Engineer: I'm designing a nanobody against a nuclear transport factor 2 family protein from Mucilaginibacter. The site looks awkward: a greasy helix rich in alanines, a loop beside it offering mostly backbone, and a second helix with polar side chains. What does that ask of a binder?

Analyst: Alanines are small and flat, so the binder must supply the bulk, with hydrophobic side chains that cover the helix. The loop calls for hydrogen bonds to its backbone, and the polar helix for something that tolerates both grease and polarity. Keep in mind that every structure and every binding outcome here is computed, and nothing has been measured.

Engineer: These are the sequences, both numbered sequentially from the first residue shown.
Target: MIDQHLTDRNKALVRSFYEGGTDSEAKAYGEIFLPEFEVTAPNYLPWGGTSNLQAYLDDVLHQVTAVLDFKRCEIISLVGENEHIIILINIALVGTADRINISEHWTIKDNKALSLWVAYFEPEALMQLIAKNAAAAV
Starting nanobody, the first template: EVQLVESGGGLVQAGGSLRLFCAASGFTFSRNIMAWLRQAPGKRREWVALILPGGTKNYADSVKDRFTISRDNAKNTVSLQMNSLKPEDTAIYFCARIRLLDAPLWGQGTQVTVSS

Analyst: In the template's model, binder residues I33 (CDR1), L50 and L52 (CDR2) and I98 (CDR3) cover the target's helix around M127 to A135. R31 (CDR1) hydrogen-bonds to the backbone of G48 in the target's loop, and L101 (CDR3) packs on H62 of the second helix. Framework residues L37 and W47 cover the chain end, at V138 and A135.

Engineer: Start with T56Y. T56 is in CDR2 and only grazes the target's M127 and Q128. Is the variant predicted to be the better binder?

Analyst: Yes, predicted better. Y56 packs on M127, Q128 and A131. The likely reason is size: a broad aromatic ring covers helix surface that threonine is too small to reach. Y56 joins the template.

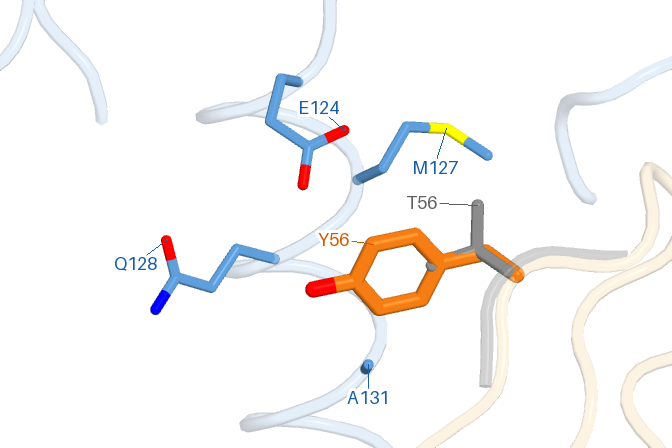
T56Y, with the old side chain in gray, the new one in orange and target residues E124, M127, Q128 and A131 in blue. These views use one predicted model apiece and draw its polar contacts as dashes; the discussion ignores those that don't recur across predictions.

Engineer: Next, a double mutation, R31W with L52E. R31 bonds to the G48 backbone, and L52 packs on M127, I130 and A131. Is this variant worth synthesizing if my goal is a design with tighter predicted binding?

Analyst: No, it probably binds far worse. The model finds no reliable placement for it, so there are no new contacts to read. A negative charge facing a greasy helix is a plausible cause, but R31W changes at the same time and the two can't be separated. The template keeps R31 and L52.

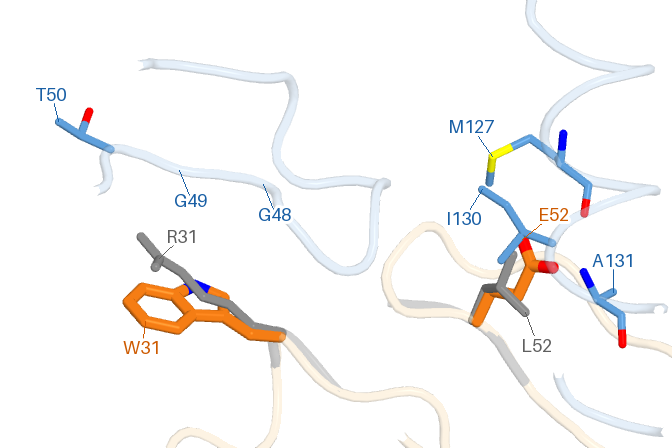
R31W and L52E laid onto the template's pose, with target residues G48, G49, T50, M127, I130 and A131.

Engineer: What about I98W in CDR3? I98 packs on the target's A134 and V138. Is the mutation predicted to make the binder stickier?

Analyst: No, less sticky by prediction. W98 packs on the same two residues, so the contacts don't explain the drop. Tryptophan's extra bulk may fit less comfortably there. I98 stays.

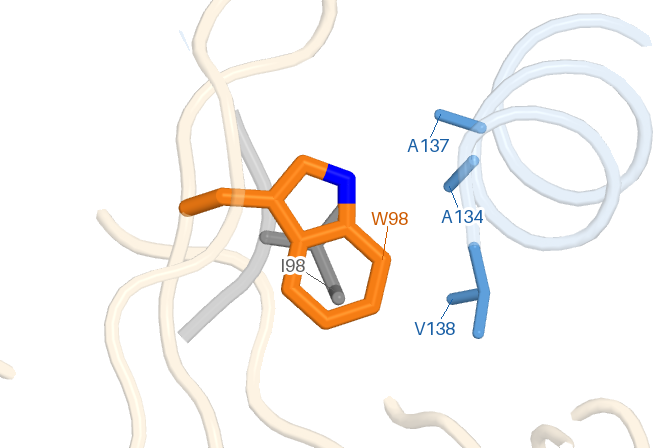
I98W beside target residues A134, A137 and V138.

Engineer: I33F swaps one hydrophobic residue for another in CDR1, where I33 packs on P46 and A134. Is the variant expected to keep, gain or lose binding?

Analyst: Likely to lose binding, and by a wide margin. No dependable pose emerges for F33. Since the greasy character is kept, the larger aromatic ring is the likelier problem. The template keeps I33.

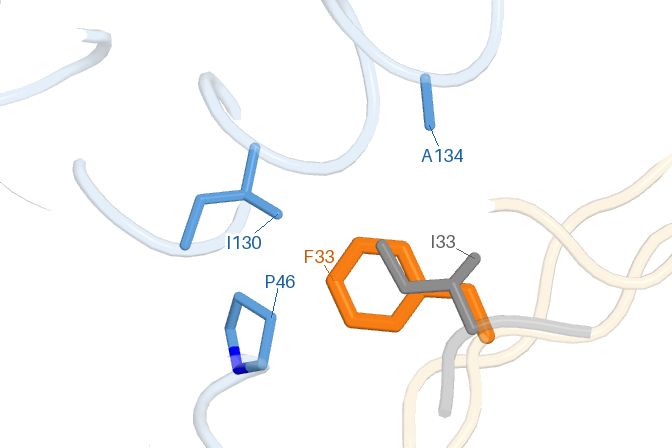
I33F with target residues P46, I130 and A134.

Engineer: P53 sits in CDR2 and lightly touches the target's loop from N43 to P46. If P53V were made, would you expect the result to be a stronger or weaker binder?

Analyst: Neither; the prediction is comparable to before. V53 makes the same light contacts. Around it, R31 gains hydrogen bonds to the backbones of N43 and L45, and Y56 gains one to E124, while I33 loses P46 and L52 loses A131. Those gains and losses may offset each other. The template keeps P53.

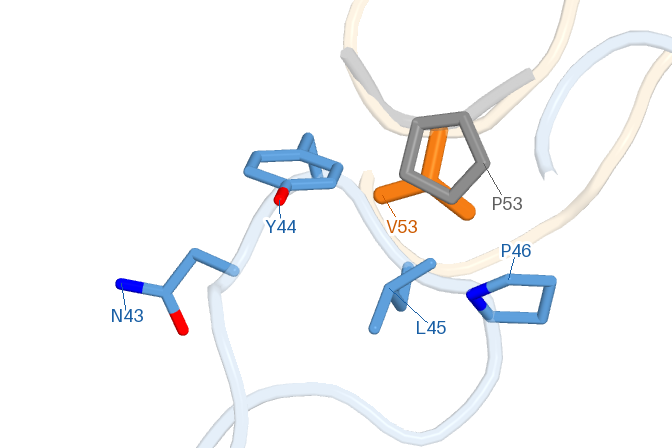
P53V against target loop residues N43, Y44, L45 and P46.

Engineer: Beside it is G54, which just grazes Y44. Is binding predicted to survive G54N intact?

Analyst: No, it is predicted to weaken severely. The variant has no trustworthy modelled interface, so N54's contacts are unknown. Glycine has no side chain, and there may be little room for one here. G54 stays.

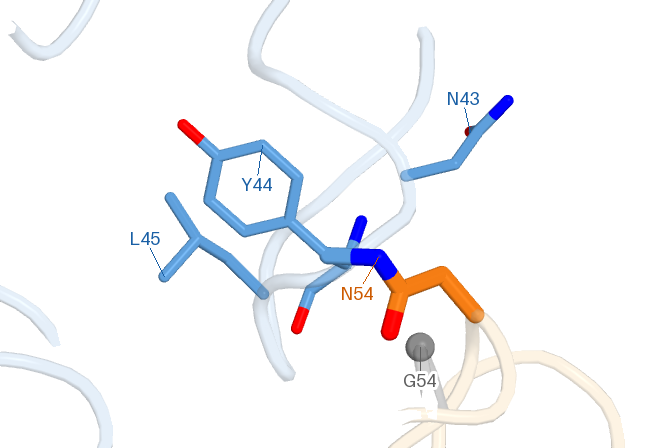
G54N near target residues N43, Y44 and L45.

Engineer: Consider Y56S together with I98W. Y56 packs on M127, Q128 and A131, and I98 on A134 and V138. Is this pair predicted to be the better binder?

Analyst: No, predicted far worse, again without a stable pose. I98W alone is predicted to cost binding, though less than this. Losing the aromatic ring at 56 may add to the damage, but Y56S isn't tested by itself. The template is unchanged.

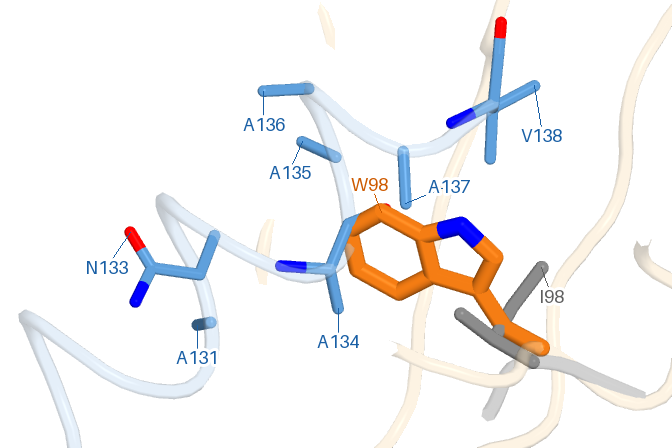
I98W, from the variant that also carries Y56S, laid onto the template's pose with target residues A131 and N133 to V138.

Engineer: Back to P53, with its light touch on N43 to P46. Is P53K worth synthesizing, going by its predicted binding?

Analyst: Probably not; the computed loss is large, even though K53 gains contacts. It packs on N43, L45, P46 and G48 and hydrogen-bonds to the G48 backbone. Meanwhile L52 loses A131 and Y56 loses Q128, though Y56 gains a hydrogen bond to E124. The new loop contacts may come at the expense of coverage on the helix. P53 remains.

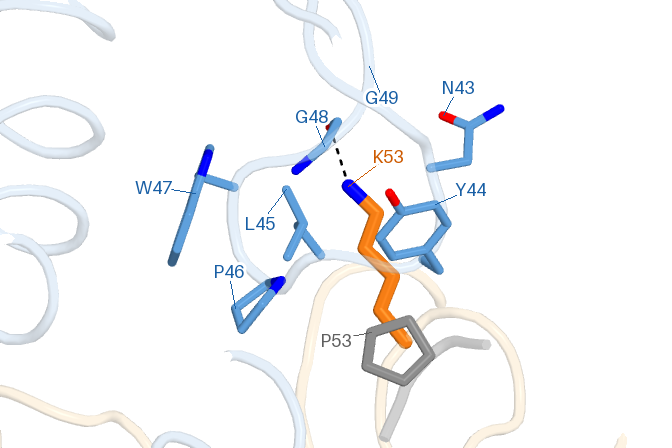
P53K with target residues N43 to G49.

Engineer: And G54Y? It offers an aromatic ring where glycine only grazes Y44. Is that predicted to be stickier?

Analyst: No, much less sticky by prediction. Y54 does pack on Y44, so local contact improves while the whole gets worse. Like asparagine, tyrosine puts a side chain where glycine has none, which again suggests limited space. The template keeps G54.

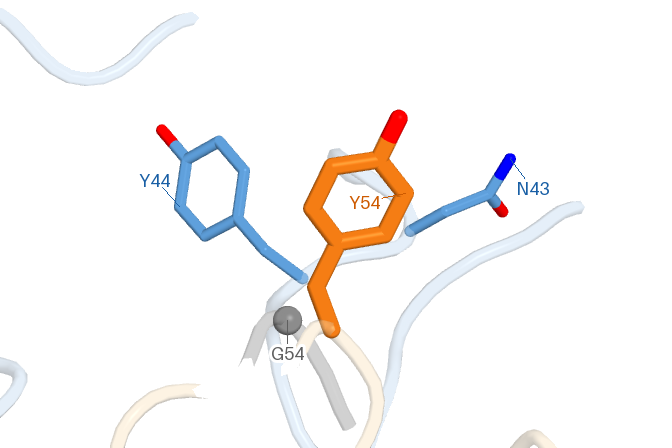
G54Y facing target residues N43 and Y44.

Engineer: N58 is at the far end of CDR2. In the current template it makes only slight contact with A131. Is N58L expected to keep, gain or lose binding?

Analyst: Likely to gain binding, and by a large step. L58 packs on A131 and K132. Leucine is hydrophobic where asparagine is polar, which probably suits the alanine surface better. L58 joins Y56 in the template.

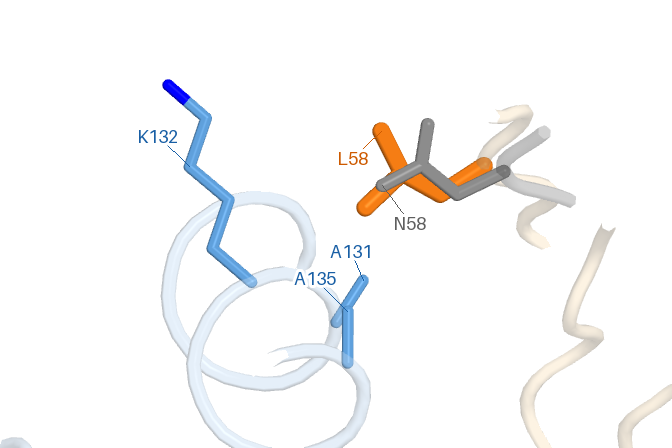
N58L over target residues A131, K132 and A135.

Engineer: Now R31K with Y56F. In this template R31 lies lightly against P46, G48 and G49, and Y56 packs on E124, M127, Q128 and A131. Would you expect the double variant to be stronger or weaker?

Analyst: Neither; it is predicted to be about equal. K31 hydrogen-bonds to the G48 backbone, and F56 keeps M127, Q128 and A131 but not E124. The pair preserves a positive charge at 31 and an aromatic ring at 56, which may be why little changes. The template keeps R31 and Y56.

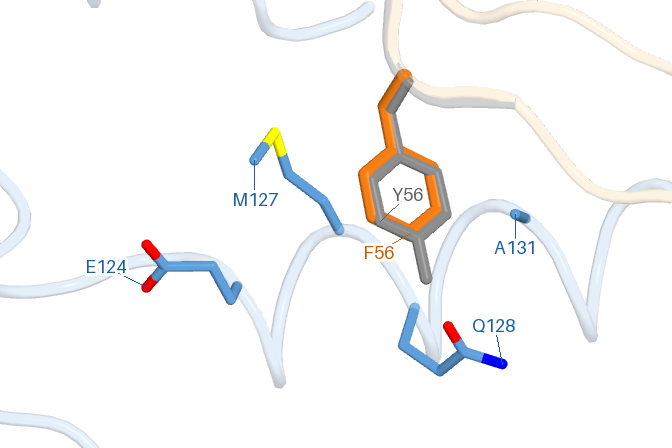
Y56F, from the variant that also carries R31K, with target residues E124, M127, Q128 and A131.

Engineer: I33Q with L50N puts polar groups at two greasy positions. I33 packs on P46 and A134, and L50 on A131, A134 and A135. Is binding predicted to survive intact?

Analyst: No, it is expected to weaken greatly, and the model offers no consistent pose. Polar side chains are a poor match for proline and alanine, which probably contributes. How much each mutation costs can't be told from the pair. Both original residues stay.

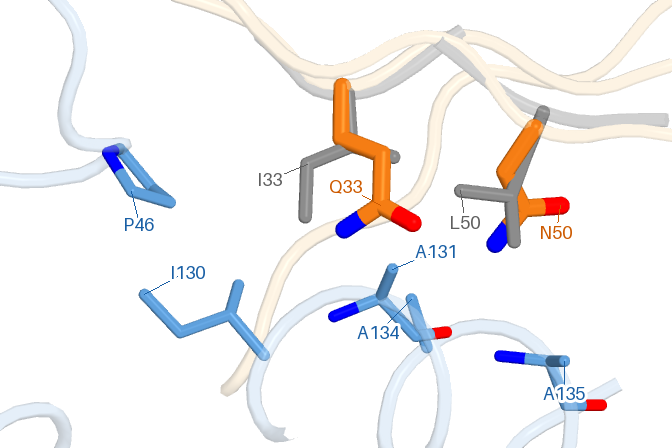
I33Q and L50N laid onto the template's pose, with target residues P46, I130, A131, A134 and A135.

Engineer: Another pair is R31H with Y56R. R31 touches P46, G48 and G49 lightly, and Y56 covers E124, M127, Q128 and A131. Is it predicted to be the better binder?

Analyst: No, predicted far worse, with no interface firm enough to describe. Arginine at 56 gives up the aromatic ring, a possible cause, but R31H may matter as much. The template holds.

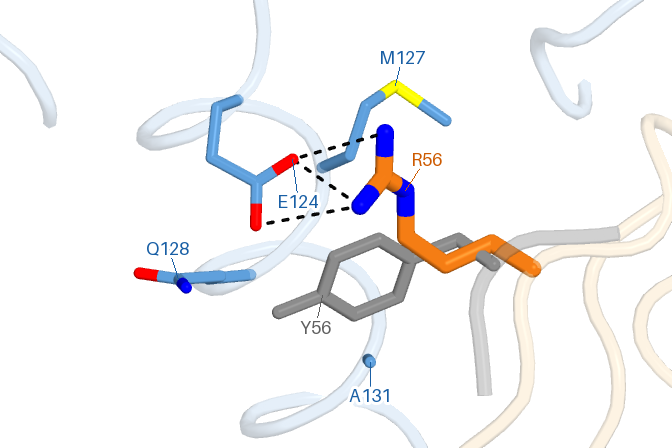
Y56R, from the variant that also carries R31H, with target residues E124, M127, Q128 and A131.

Engineer: P53A is a small trim in CDR2, where P53 brushes N43, Y44, L45 and P46. Is it worth synthesizing if I'm after tighter predicted binding?

Analyst: No, it probably binds far worse. A53 reaches only N43 and Y44, and I33 also loses its packing on P46. Alanine may simply be too small to hold this stretch of loop; valine, which is larger, kept all four contacts in the earlier template. P53 stays.

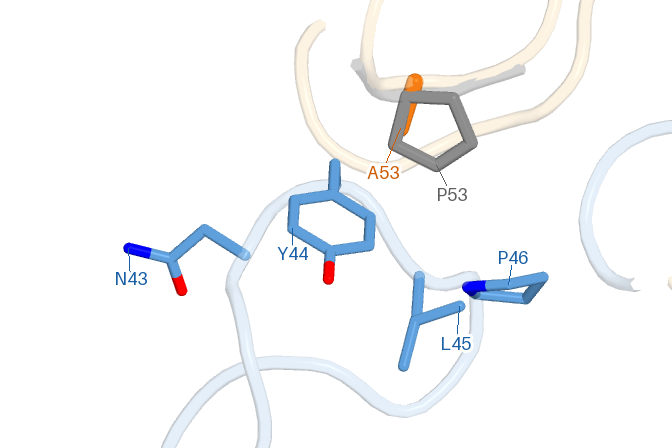
P53A with target residues N43, Y44, L45 and P46.

Engineer: In CDR3, L101 packs on H62 and Q63 of the second helix. Is L101M predicted to make the binder stickier?

Analyst: No, about equally sticky by prediction. M101 still packs on H62 but gives up Q63. Both side chains are hydrophobic and similar in size, which fits the small effect. The template keeps L101.

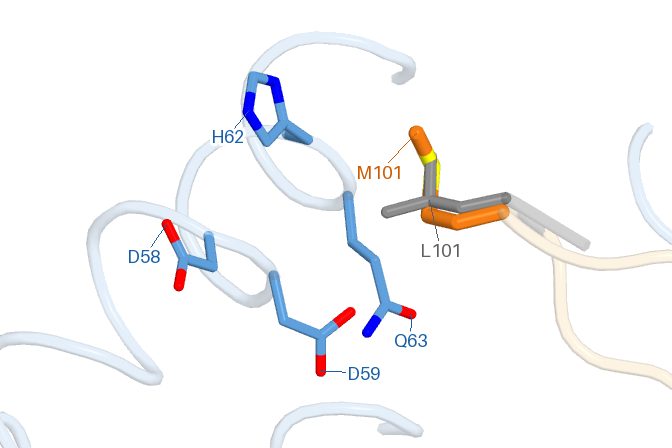
L101M with target residues D58, D59, H62 and Q63.

Engineer: I33L looks like the gentlest change possible in CDR1, given that I33 packs on P46 and A134. Is it expected to keep, gain or lose binding?

Analyst: Likely to lose some. L33 still packs on A134 but no longer on P46. Leucine is the same size and just as greasy, so the position seems sensitive to side-chain shape as well. I33 remains.

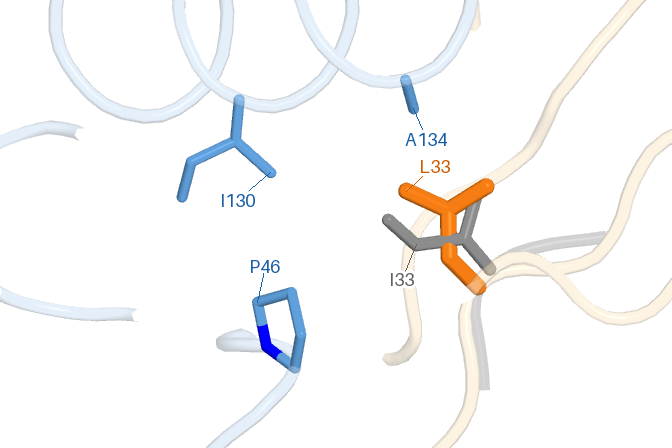
I33L with target residues P46, I130 and A134.

Engineer: Take L100Y with L101G in CDR3. L100 packs on N133 and A134, and L101 on H62 and Q63. Would you expect the result to be stronger or weaker?

Analyst: Stronger, by prediction. Y100 now packs on H62 and A66, and its backbone hydrogen-bonds to Q63, while G101 has no steady contact. Elsewhere, R31 gains hydrogen bonds to S51 and the T50 backbone, and R99 gains one to the P46 backbone. Tyrosine, both aromatic and polar, seems suited to this mixed surface, but the gain can't be credited to either mutation alone. Both enter the template.

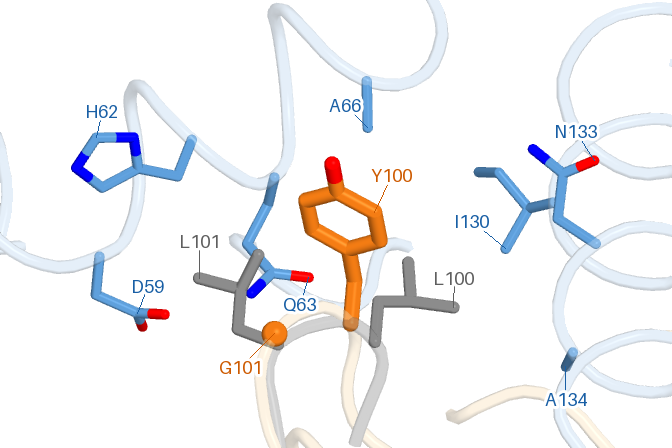
L100Y and L101G with target residues D59, H62, Q63, A66, I130, N133 and A134.

Engineer: P104 sits late in CDR3 and packs on V138. Is binding predicted to survive P104R?

Analyst: Not intact; it is predicted to weaken. R104 still packs on V138 and Y100 adds Q63, but the hydrogen bonds from R31 to T50 and S51, and from R99 to P46, disappear. A charged side chain is also a less natural partner for valine than proline is. P104 stays.

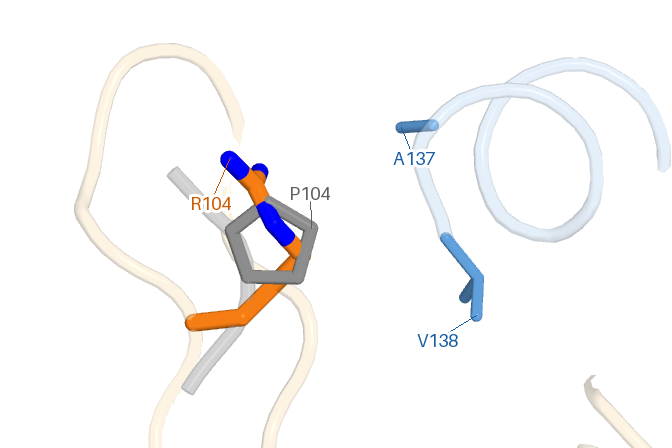
P104R with target residues A137 and V138.

Engineer: So which design stands at the end?

Analyst: The template carrying T56Y, N58L, L100Y and L101G. It is predicted to bind far better than the starting nanobody, though whether it binds at all is unknown.
Final nanobody: EVQLVESGGGLVQAGGSLRLFCAASGFTFSRNIMAWLRQAPGKRREWVALILPGGYKLYADSVKDRFTISRDNAKNTVSLQMNSLKPEDTAIYFCARIRYGDAPLWGQGTQVTVSS

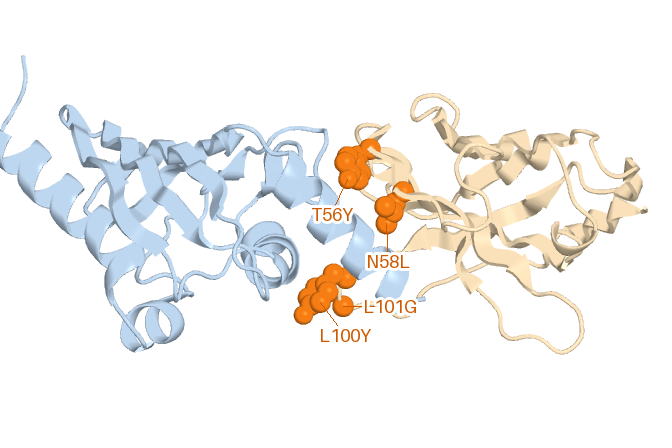
The whole final complex, target in pale blue and binder in pale orange, with the side chains that differ from the start as orange spheres.

Engineer: What does this target want from a binder, then?

Analyst: The predictions favor hydrophobic cover over the alanine-rich helix. Leucine at 58 has the clearest support, since N58L was tested alone. Leucines at 50 and 52 look important too, but their polar or charged replacements came only in pairs. Position 56 favors an aromatic ring: tyrosine is predicted to beat threonine, and phenylalanine holds level alongside R31K.

Keep isoleucine at 33, where both leucine and phenylalanine are predicted to cost binding, and at 98, where tryptophan is. Against the loop, proline or valine suits 53, while alanine and lysine are predicted to do badly, and 54 should stay glycine. A positive charge at 31 seems useful for reaching the loop, though that position was only ever changed in pairs.

For the second helix, tyrosine at 100 with glycine at 101 is favored as a combination. Near V138, keep proline at 104 rather than arginine. Above all, avoid polar or charged groups facing the alanines, and don't judge a mutation by its own contacts alone: K53 and Y54 both gained some, and both variants are predicted to bind far worse.